Mutating an antibody against an Escherichia coli PapB/FocB family regulator

The target, a PapB/FocB family transcriptional regulator of fimbrial expression, has this sequence: MKLDEYIIDDRQNYSFPITRKGKITAGALPEEHFWLLIDISPIYSEKLIKAMQEHLVYGIPRKEVCEKHRVSNSYLSTGLNKLYHVNRTILKIISFYHEAKENS

The starting binder is an antibody Fv with these heavy-chain and light-chain variable domains: VH: QITLKESGPTLVKPTQTLTLTCSFSGFSDSFFFLTAGWIRQPPGKALEWLALIRHFGTEIHTTSLKTRLTISKDTSKNQVVLTMTNMDPVDTATYYCARHNQLSEDQGPTVVIWGQGTTVTVSS VL: ELVLTQPPSVSAAPGQKVTISCSGSSSNIGSYGVSWYQQLPGTAPKLLIYDNNKRPSGIPDRFSGSKSGTSATLGITGLQTGDEADYYCGTDDSSSGETVFGGGTELTVL

Here is the predicted structure of the unmutated complex.
């Protein structure tokens, strides 16, 4: 595996409010990061995506985004958990790239 | 209301590359970057799903045409573009732009809005 | 070859009921909700049913859907001459990661 082909950009060293378990603090997710996670996720529902964006990126409370977008609290939880799973998987993958770059 | 309109050549010669553009209009907010795709229908035949593109450019193509298809998105123009190389007379069809959405938790992305379609004939 | 199988044609008189079947497998109909599309002559398809049995706004309740195992059924009651169209089922397929359609069913109202 060629270590130099990994794109681990220093711009991605900016602090993300992401826990070790891949959970994302409401209101703390940068918008571009949100859309990258959505793109590689199994989530396609437009109203669920908008509710998740307002919650994760803009910090709007769950009750308010569910009412506004007509998404049940359980459906929102399902979407958030799917995105947390994607993010957790990325965190595991990044450690392989980080270790490979350090060993080069 | 979101409206999709296909544009491009109606006649293409064999071996040429087809480029079709889909223009989106009528949206008001958060729909601008979601999931769009292409479906075709040969004369008198069934619908055939071709490809979709997600908000940040992730593409999914039908396996049988994967090496011939490219789909791209120009958010500044509200357009989705299909490119199909090495056209053959069997590719003669009406090509539909489509907007995909997941309407229920247990359903994958479903075509919810179709364009009017554009007929492309491939002949010499 | 088609992943989803539909009868090529069905017919019935005005006012009667018809059903249109769609047969698939565990990787598609067995795993995902089914959609149905109506294509009137010379027009683009239109969504009639999603998630097996749900109707978008504006679709009358004489259109219905159901699913059992790896098969789905579109039902149309109170047939009208304006219902003459081609009808397609569609869903996802986990084995290919693609959207798949049935071969279509031509409905004739006699």
């Amino acid at each position: 595996m060629k270590l130099d082909e990994y794109i681990i950009d220093d711009r991605q060293n900016y602090s993300f409010p992401i826990t070790r378990k891949g959970k994302i603090t409401a209101g703390a997710l940068p918008e571009e990061h949100f859309w990258l996670l959505i793109d590689i996720s199994p989530i396609y529902s437009e109203k669920l995506i908008k509710a998740m964006q307002e919650h994760l990126v803009y910090g709007i409370p769950r009750k308010e985004v569910c009412e506004k977008h007509r998404v049940s609290n359980s459906y929102l939880s399902t979407g958030l958990n799917k995105l947390y799973h994607v993010n957790r998987t990325i965190l595991k993958i990044i450690s392989f790239y980080h270790e490979a770059k350090e060993n080069s | 209301q979101i409206t999709l309109k296909e544009s491009g050549p109606t006649l293409v010669k064999p071996t040429q590359t087809l480029t079709l553009t889909c223009s989106f209009s009528g949206f008001s907010d958060s729909f601008f970057f979601l999931t769009a795709g292409w479906i075709r229908q040969p004369p008198g035949k069934a619908l055939e799903w071709l490809a979709l593109i997600r908000h940040f450019g992730t593409e999914i193509h039908t396996t049988s045409l994967k090496t011939r298809l490219t789909i791209s998105k120009d958010t500044s123009k509200n357009q989705v573009v299909l490119t199909m190389t090495n056209m053959d007379p069997v590719d003669t069809a009406t090509y539909y732009c489509a907007r995909h959405n997941q309407l229920s938790e247990d359903q994958g992305p479903t075509v919810v809005i179709w364009g009017q379609g554009t007929t492309v004939t491939v002949s010499s | 070859e088609l992943v989803l199988t539909q009868p090529p044609s069905v017919s019935a008189a005005p006012g009667q009921k018809v059903t249109i079947s769609c047969s698939g497998s565990s990787s598609n109909i067995g795993s995902y909700g089914v959609s149905w599309y109506q294509q009137l002559p010379g027009t683009a398809p239109k969504l009639l049913i999603y998630d097996n049995n749900k109707r978008p706004s504006g679709i009358p309740d004489r259109f219905s859907g159901s699913k059992s195992g790896t098969s789905a059924t579109l039902g149309i009651t109170g047939l009208q001459t304006g219902d003459e169209a081609d009808y397609y089922c569609g869903t996802d397929d986990s084995s290919s990661g693609e959207t798949v359609f049935g071969g279509g069913t031509e409905l004739t109202v006699l």

Residues are numbered sequentially along each chain. All structures and binding effects described here are computed predictions, and none has been measured.

The site on the target consists of a helical stretch carrying Glu32, Trp35, Leu36, Ile38 and Asp39, a loop with Ser41, Ile43, Tyr44 and Ser45, and further helical surface contributed by Glu46, Ile49, Lys50, Gln53, Tyr75 and Thr78. The antibody meets it with its heavy-chain loops. Each variant is compared with the parent, meaning the best design up to that point.

What happens if we change heavy-chain threonine 35 to glycine, in CDR-H1? Predicted affinity is lower. The threonine rests against target Tyr44, and glycine has no side chain to offer that ring. Lost packing is a plausible cause, but the variant cannot be placed reliably on the target, so its contacts are unknown.

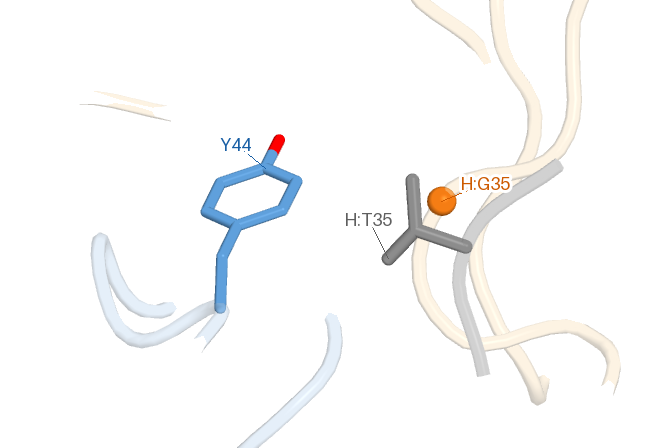
Heavy-chain threonine 35 to glycine beside target Tyr44, with the old side chain in gray, the new residue in orange and the target in blue. These views use one predicted model apiece and draw its polar contacts as dashes; a bond that most other predictions lack is treated as absent in the text.

What about heavy-chain arginine 54 to glutamate, in CDR-H2? This is expected to hurt badly. The arginine donates hydrogen bonds to the target backbone at Ile38, Asp39, Ser41 and Ile43, and lies against Asp39 and Tyr44. Glutamate cannot donate those bonds and would bring negative charge toward Asp39. That probably explains the loss, although the variant's binding position is uncertain.

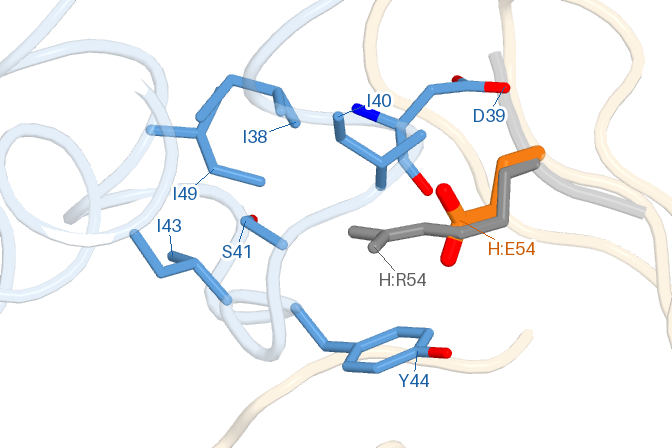
Heavy-chain arginine 54 to glutamate, overlaid on the parent's pose, with target Ile38, Asp39, Ser41, Ile43 and Tyr44.

How does heavy-chain serine 30 to glutamate, in CDR-H1, fare together with heavy-chain glutamate 105 to phenylalanine, in CDR-H3? The modelled interface deteriorates. Glu30 touches target Lys50, where serine had no stable partner, and Phe105 extends the old contact with target Tyr75 to Thr78 and Lys82. Heavy-chain Phe33 also reaches target Lys50 and Gln53, while heavy-chain Leu34 leaves target Glu46. These mostly added contacts do not explain the result, and neither mutation can be blamed alone.

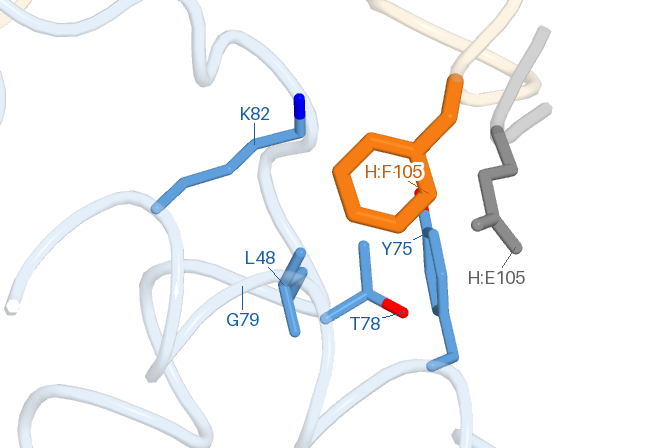
Heavy-chain glutamate 105 to phenylalanine, with target Tyr75, Thr78 and Lys82.

What should we expect from heavy-chain threonine 35 to phenylalanine? Predicted affinity is lower, and there is no trustworthy pose to show what replaces threonine's contact with target Tyr44. Since both glycine and a large ring do worse, this position may need a side chain of modest size.

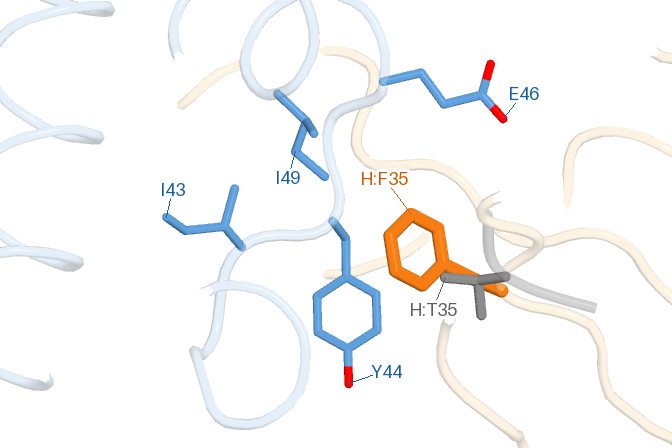
Heavy-chain threonine 35 to phenylalanine, with target Ile43, Tyr44, Glu46 and Ile49.

What does heavy-chain phenylalanine 32 to arginine do in CDR-H1? It is expected to help, and this variant becomes the parent. The phenylalanine had no lasting contact, whereas arginine lies against target Trp35, and a positive side chain can pair favorably with an aromatic ring. Nearby, heavy-chain Asp29 gains a salt bridge to target Lys50 and heavy-chain Phe33 meets target Ile49, though heavy-chain Leu34 loses its packing against target Glu46. The benefit may therefore be spread along the loop.

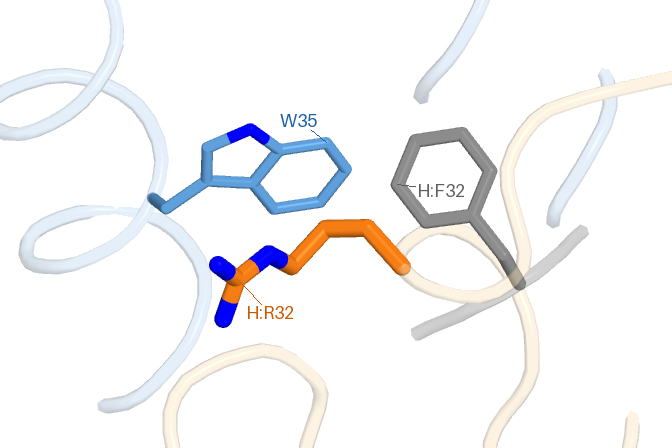
Heavy-chain phenylalanine 32 to arginine, with target Trp35.

What follows from light-chain aspartate 92 to histidine, in CDR-L3? Predicted affinity is higher, so the mutation joins heavy-chain Arg32 in the parent. Neither side chain touches the target consistently, and heavy-chain Gln102 loses a hydrogen bond to the backbone of target Tyr44. The contacts leave this gain unexplained.

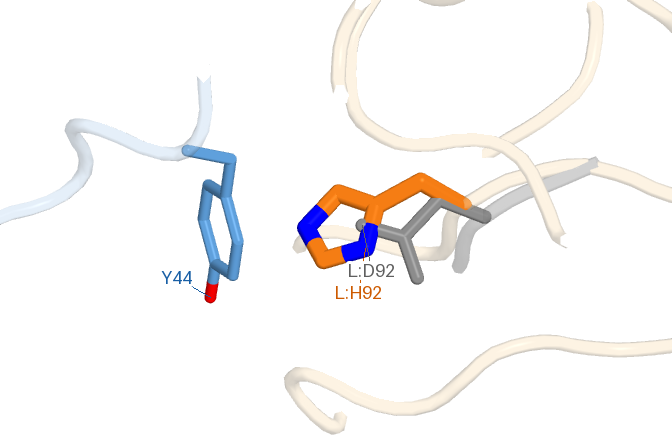
Light-chain aspartate 92 to histidine, with target Tyr44.

What if we combine heavy-chain phenylalanine 56 to alanine, in CDR-H2, with light-chain serine 96 to threonine, in CDR-L3? The modelled interface improves, and both mutations are carried forward. The phenylalanine covered target Glu32, Trp35 and Leu36. Alanine gives up Glu32 but fits against Trp35, Leu36 and Asp39, keeping its backbone hydrogen bond to Asp39. Heavy-chain Arg32 now forms a salt bridge with target Glu32, perhaps because the ring is out of the way, and heavy-chain Gln102 bonds backbone to backbone with target Tyr44. Light-chain position 96 has no stable target contact before or after, but the two mutations' contributions cannot be separated.

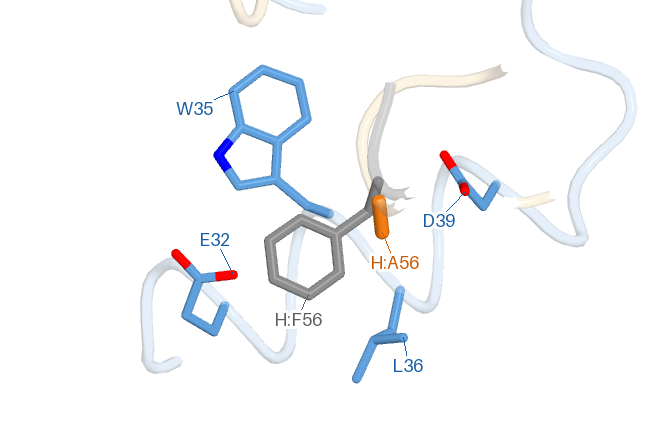
Heavy-chain phenylalanine 56 to alanine, with target Glu32, Trp35, Leu36 and Asp39.

How does CDR-H2 respond to heavy-chain threonine 58 to asparagine? Predicted affinity is about the same, and the parent stays. Both residues touch target Asp39 and bond to it through their backbone. The side-chain hydrogen bond moves from the carboxylate of Asp39 to its backbone, apparently a fair exchange, even though heavy-chain His55 loses touch with target Ile49.

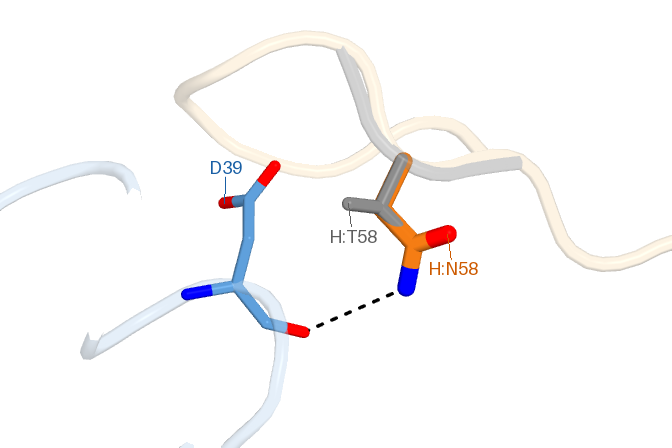
Heavy-chain threonine 58 to asparagine, with target Asp39.

And heavy-chain proline 109 to tyrosine, in CDR-H3? The modelled interface is about as good as before, so proline is kept. Either ring leans on target Tyr44. Heavy-chain Asp106 gains a salt bridge to target Lys82 while heavy-chain Gln102 loses its backbone bond to Tyr44, changes that may cancel or simply matter little.

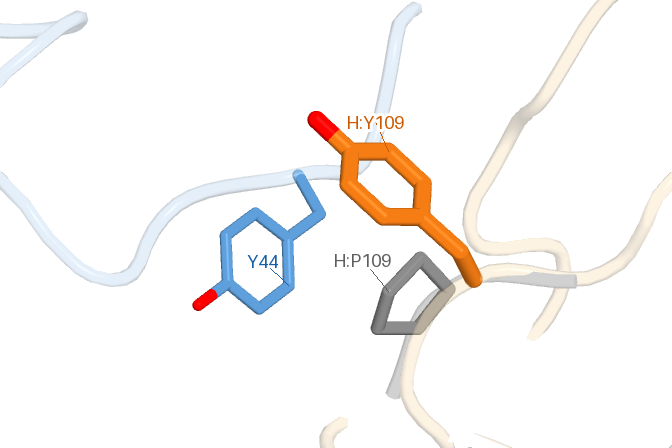
Heavy-chain proline 109 to tyrosine, with target Tyr44.

Where does heavy-chain alanine 56 to asparagine take us? Predicted affinity is much lower. Asparagine still touches target Asp39, but loses the backbone bond to it and the contacts with Trp35 and Leu36. The antibody shifts: heavy-chain Arg32 trades target Glu32 for Asp39, heavy-chain His55 reaches target Ile43 and Tyr44, and heavy-chain Arg54 releases the target backbone at Ile38 and Asp39. A polar amide seems ill suited to a hydrophobic patch that accepts alanine or phenylalanine.

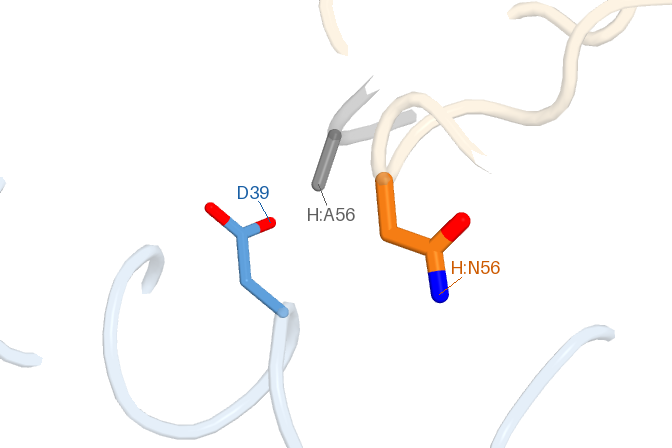
Heavy-chain alanine 56 to asparagine, with the parent overlaid on the new pose beside target Asp39.

What is the effect of heavy-chain arginine 99 to tyrosine, in CDR-H3? It is expected to make little difference and is not adopted. The salt bridge to target Glu46 gives way to a hydrogen bond and packing with the same residue, while the backbone bond between heavy-chain Gln102 and target Tyr44 disappears. Glu46 appears to accept a neutral donor about as well as a charged one.

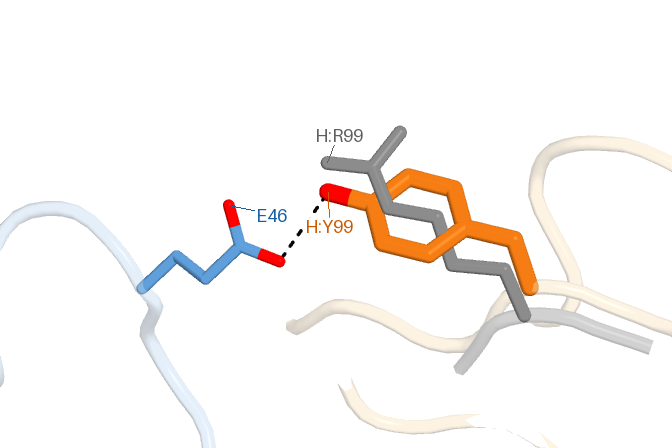
Heavy-chain arginine 99 to tyrosine, with target Glu46.

What comes of pairing heavy-chain arginine 32 to glycine with heavy-chain arginine 54 to glutamine? The modelled interface deteriorates sharply. Glycine loses the salt bridge to target Glu32 and only grazes Trp35. Glutamine holds on to target Asp39, but not to the backbone at Ile38, Ser41 and Ile43, nor to Tyr44. Heavy-chain His55 also parts from target Ile49. Both mutations remove plausible sources of binding, so we cannot say which costs more.

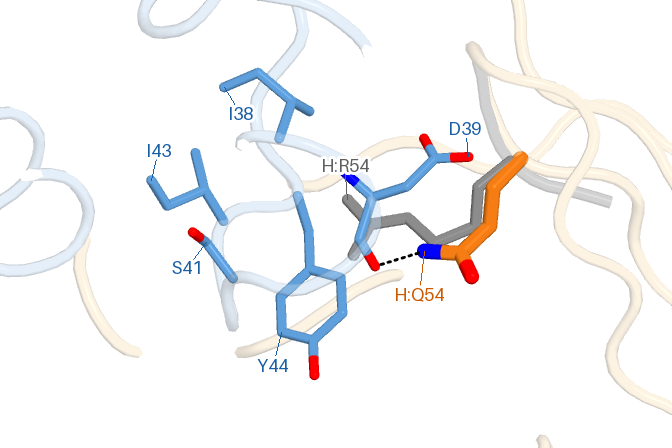
Heavy-chain arginine 54 to glutamine, with target Ile38, Asp39, Ser41, Ile43 and Tyr44.

How about heavy-chain histidine 55 to tyrosine, in CDR-H2? This is expected to hurt. Tyrosine retains histidine's contacts with target Trp35, Ile38 and Ile49 and its backbone bond to Asp39, and adds a hydrogen bond to the backbone of target Tyr44. The larger ring might be crowded, but the contacts themselves do not account for the decline.

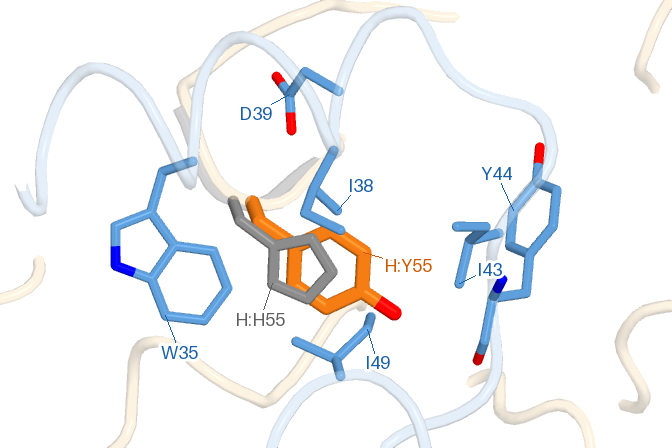
Heavy-chain histidine 55 to tyrosine, with target Trp35, Ile38, Asp39, Tyr44 and Ile49.

What happens with heavy-chain threonine 58 to aspartate? Predicted affinity is far lower. The backbone bond and packing with target Asp39 survive, but the side-chain hydrogen bond goes, as does the backbone bond from heavy-chain Gln102 to target Tyr44. Because the similarly sized asparagine is tolerated, the likely trouble is a negative group, unable to donate a hydrogen bond, sitting beside Asp39.

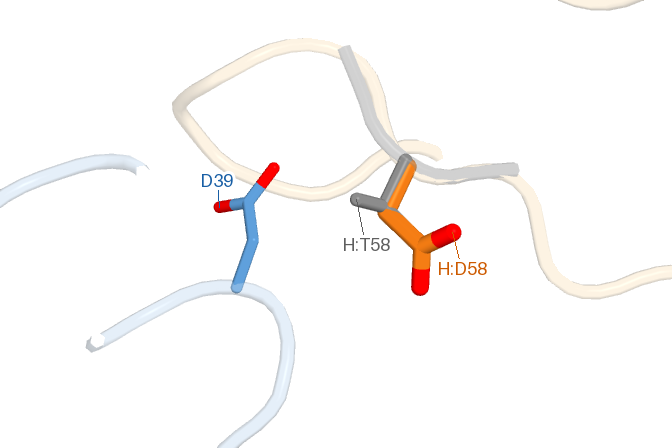
Heavy-chain threonine 58 to aspartate, with target Asp39.

How does a variant fare with heavy-chain leucine 34 to isoleucine, in CDR-H1, and heavy-chain glutamine 102 to tyrosine, in CDR-H3? The modelled interface deteriorates greatly. Either residue at position 34 only brushes target Glu46. Tyr102 stays against target Tyr44 but loses glutamine's backbone bond to it, the contact with Ser45 and the hydrogen bond to Tyr75. Heavy-chain Asn101 also loses its bond to the Glu46 backbone, and heavy-chain Pro109 comes away from Tyr44. This suggests a disturbed CDR-H3, although neither mutation is tested alone.

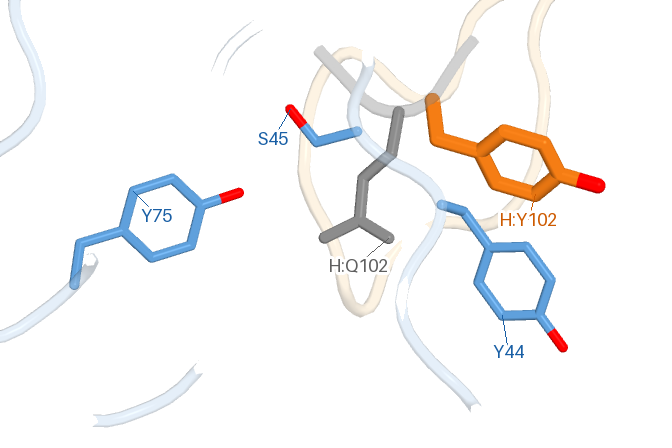
Heavy-chain glutamine 102 to tyrosine, with target Tyr44, Ser45 and Tyr75.

The best design overall carries heavy-chain Arg32 and Ala56 with light-chain His92 and Thr96, and its predicted affinity is much higher than that of the starting antibody. Its interface is modelled with confidence, and its sequence is: VH: QITLKESGPTLVKPTQTLTLTCSFSGFSDSFRFLTAGWIRQPPGKALEWLALIRHAGTEIHTTSLKTRLTISKDTSKNQVVLTMTNMDPVDTATYYCARHNQLSEDQGPTVVIWGQGTTVTVSS VL: ELVLTQPPSVSAAPGQKVTISCSGSSSNIGSYGVSWYQQLPGTAPKLLIYDNNKRPSGIPDRFSGSKSGTSATLGITGLQTGDEADYYCGTHDSSTGETVFGGGTELTVL

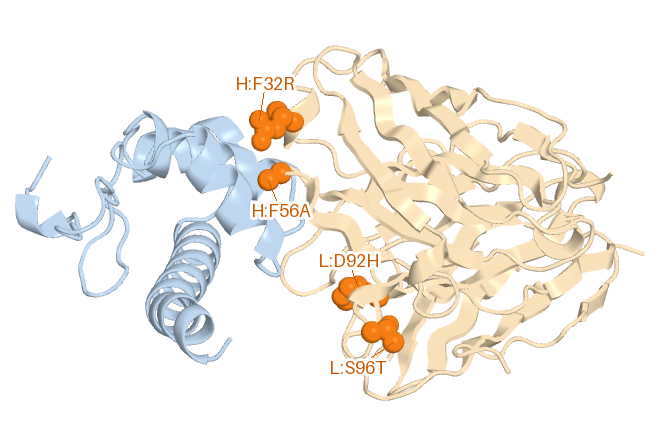
The whole final complex, with the target in pale blue, the antibody in pale orange and the side chains that differ from the start as orange spheres.

So what does this target want from a binder? The predictions favor a heavy-chain CDR-H2 gathered around target Asp39: arginine at 54 to bond with the target backbone, histidine over tyrosine at 55, a nonpolar and perhaps preferably small residue at 56, and a neutral hydrogen-bond donor at 58. In CDR-H1 they favor arginine at 32 against target Trp35 and Glu32, and threonine at 35, with Asp29 and Phe33 covering the area around target Lys50. In CDR-H3, Asn101 and Gln102 hold the target from Tyr44 to Glu46, while positions 99 and 109 tolerate tyrosine. Light-chain His92 is favored without an evident contact.

The predictions argue against acidic side chains near target Asp39, asparagine at heavy-chain 56, and glycine or phenylalanine at heavy-chain 35. They also caution against choosing a larger residue just because it touches more of the target.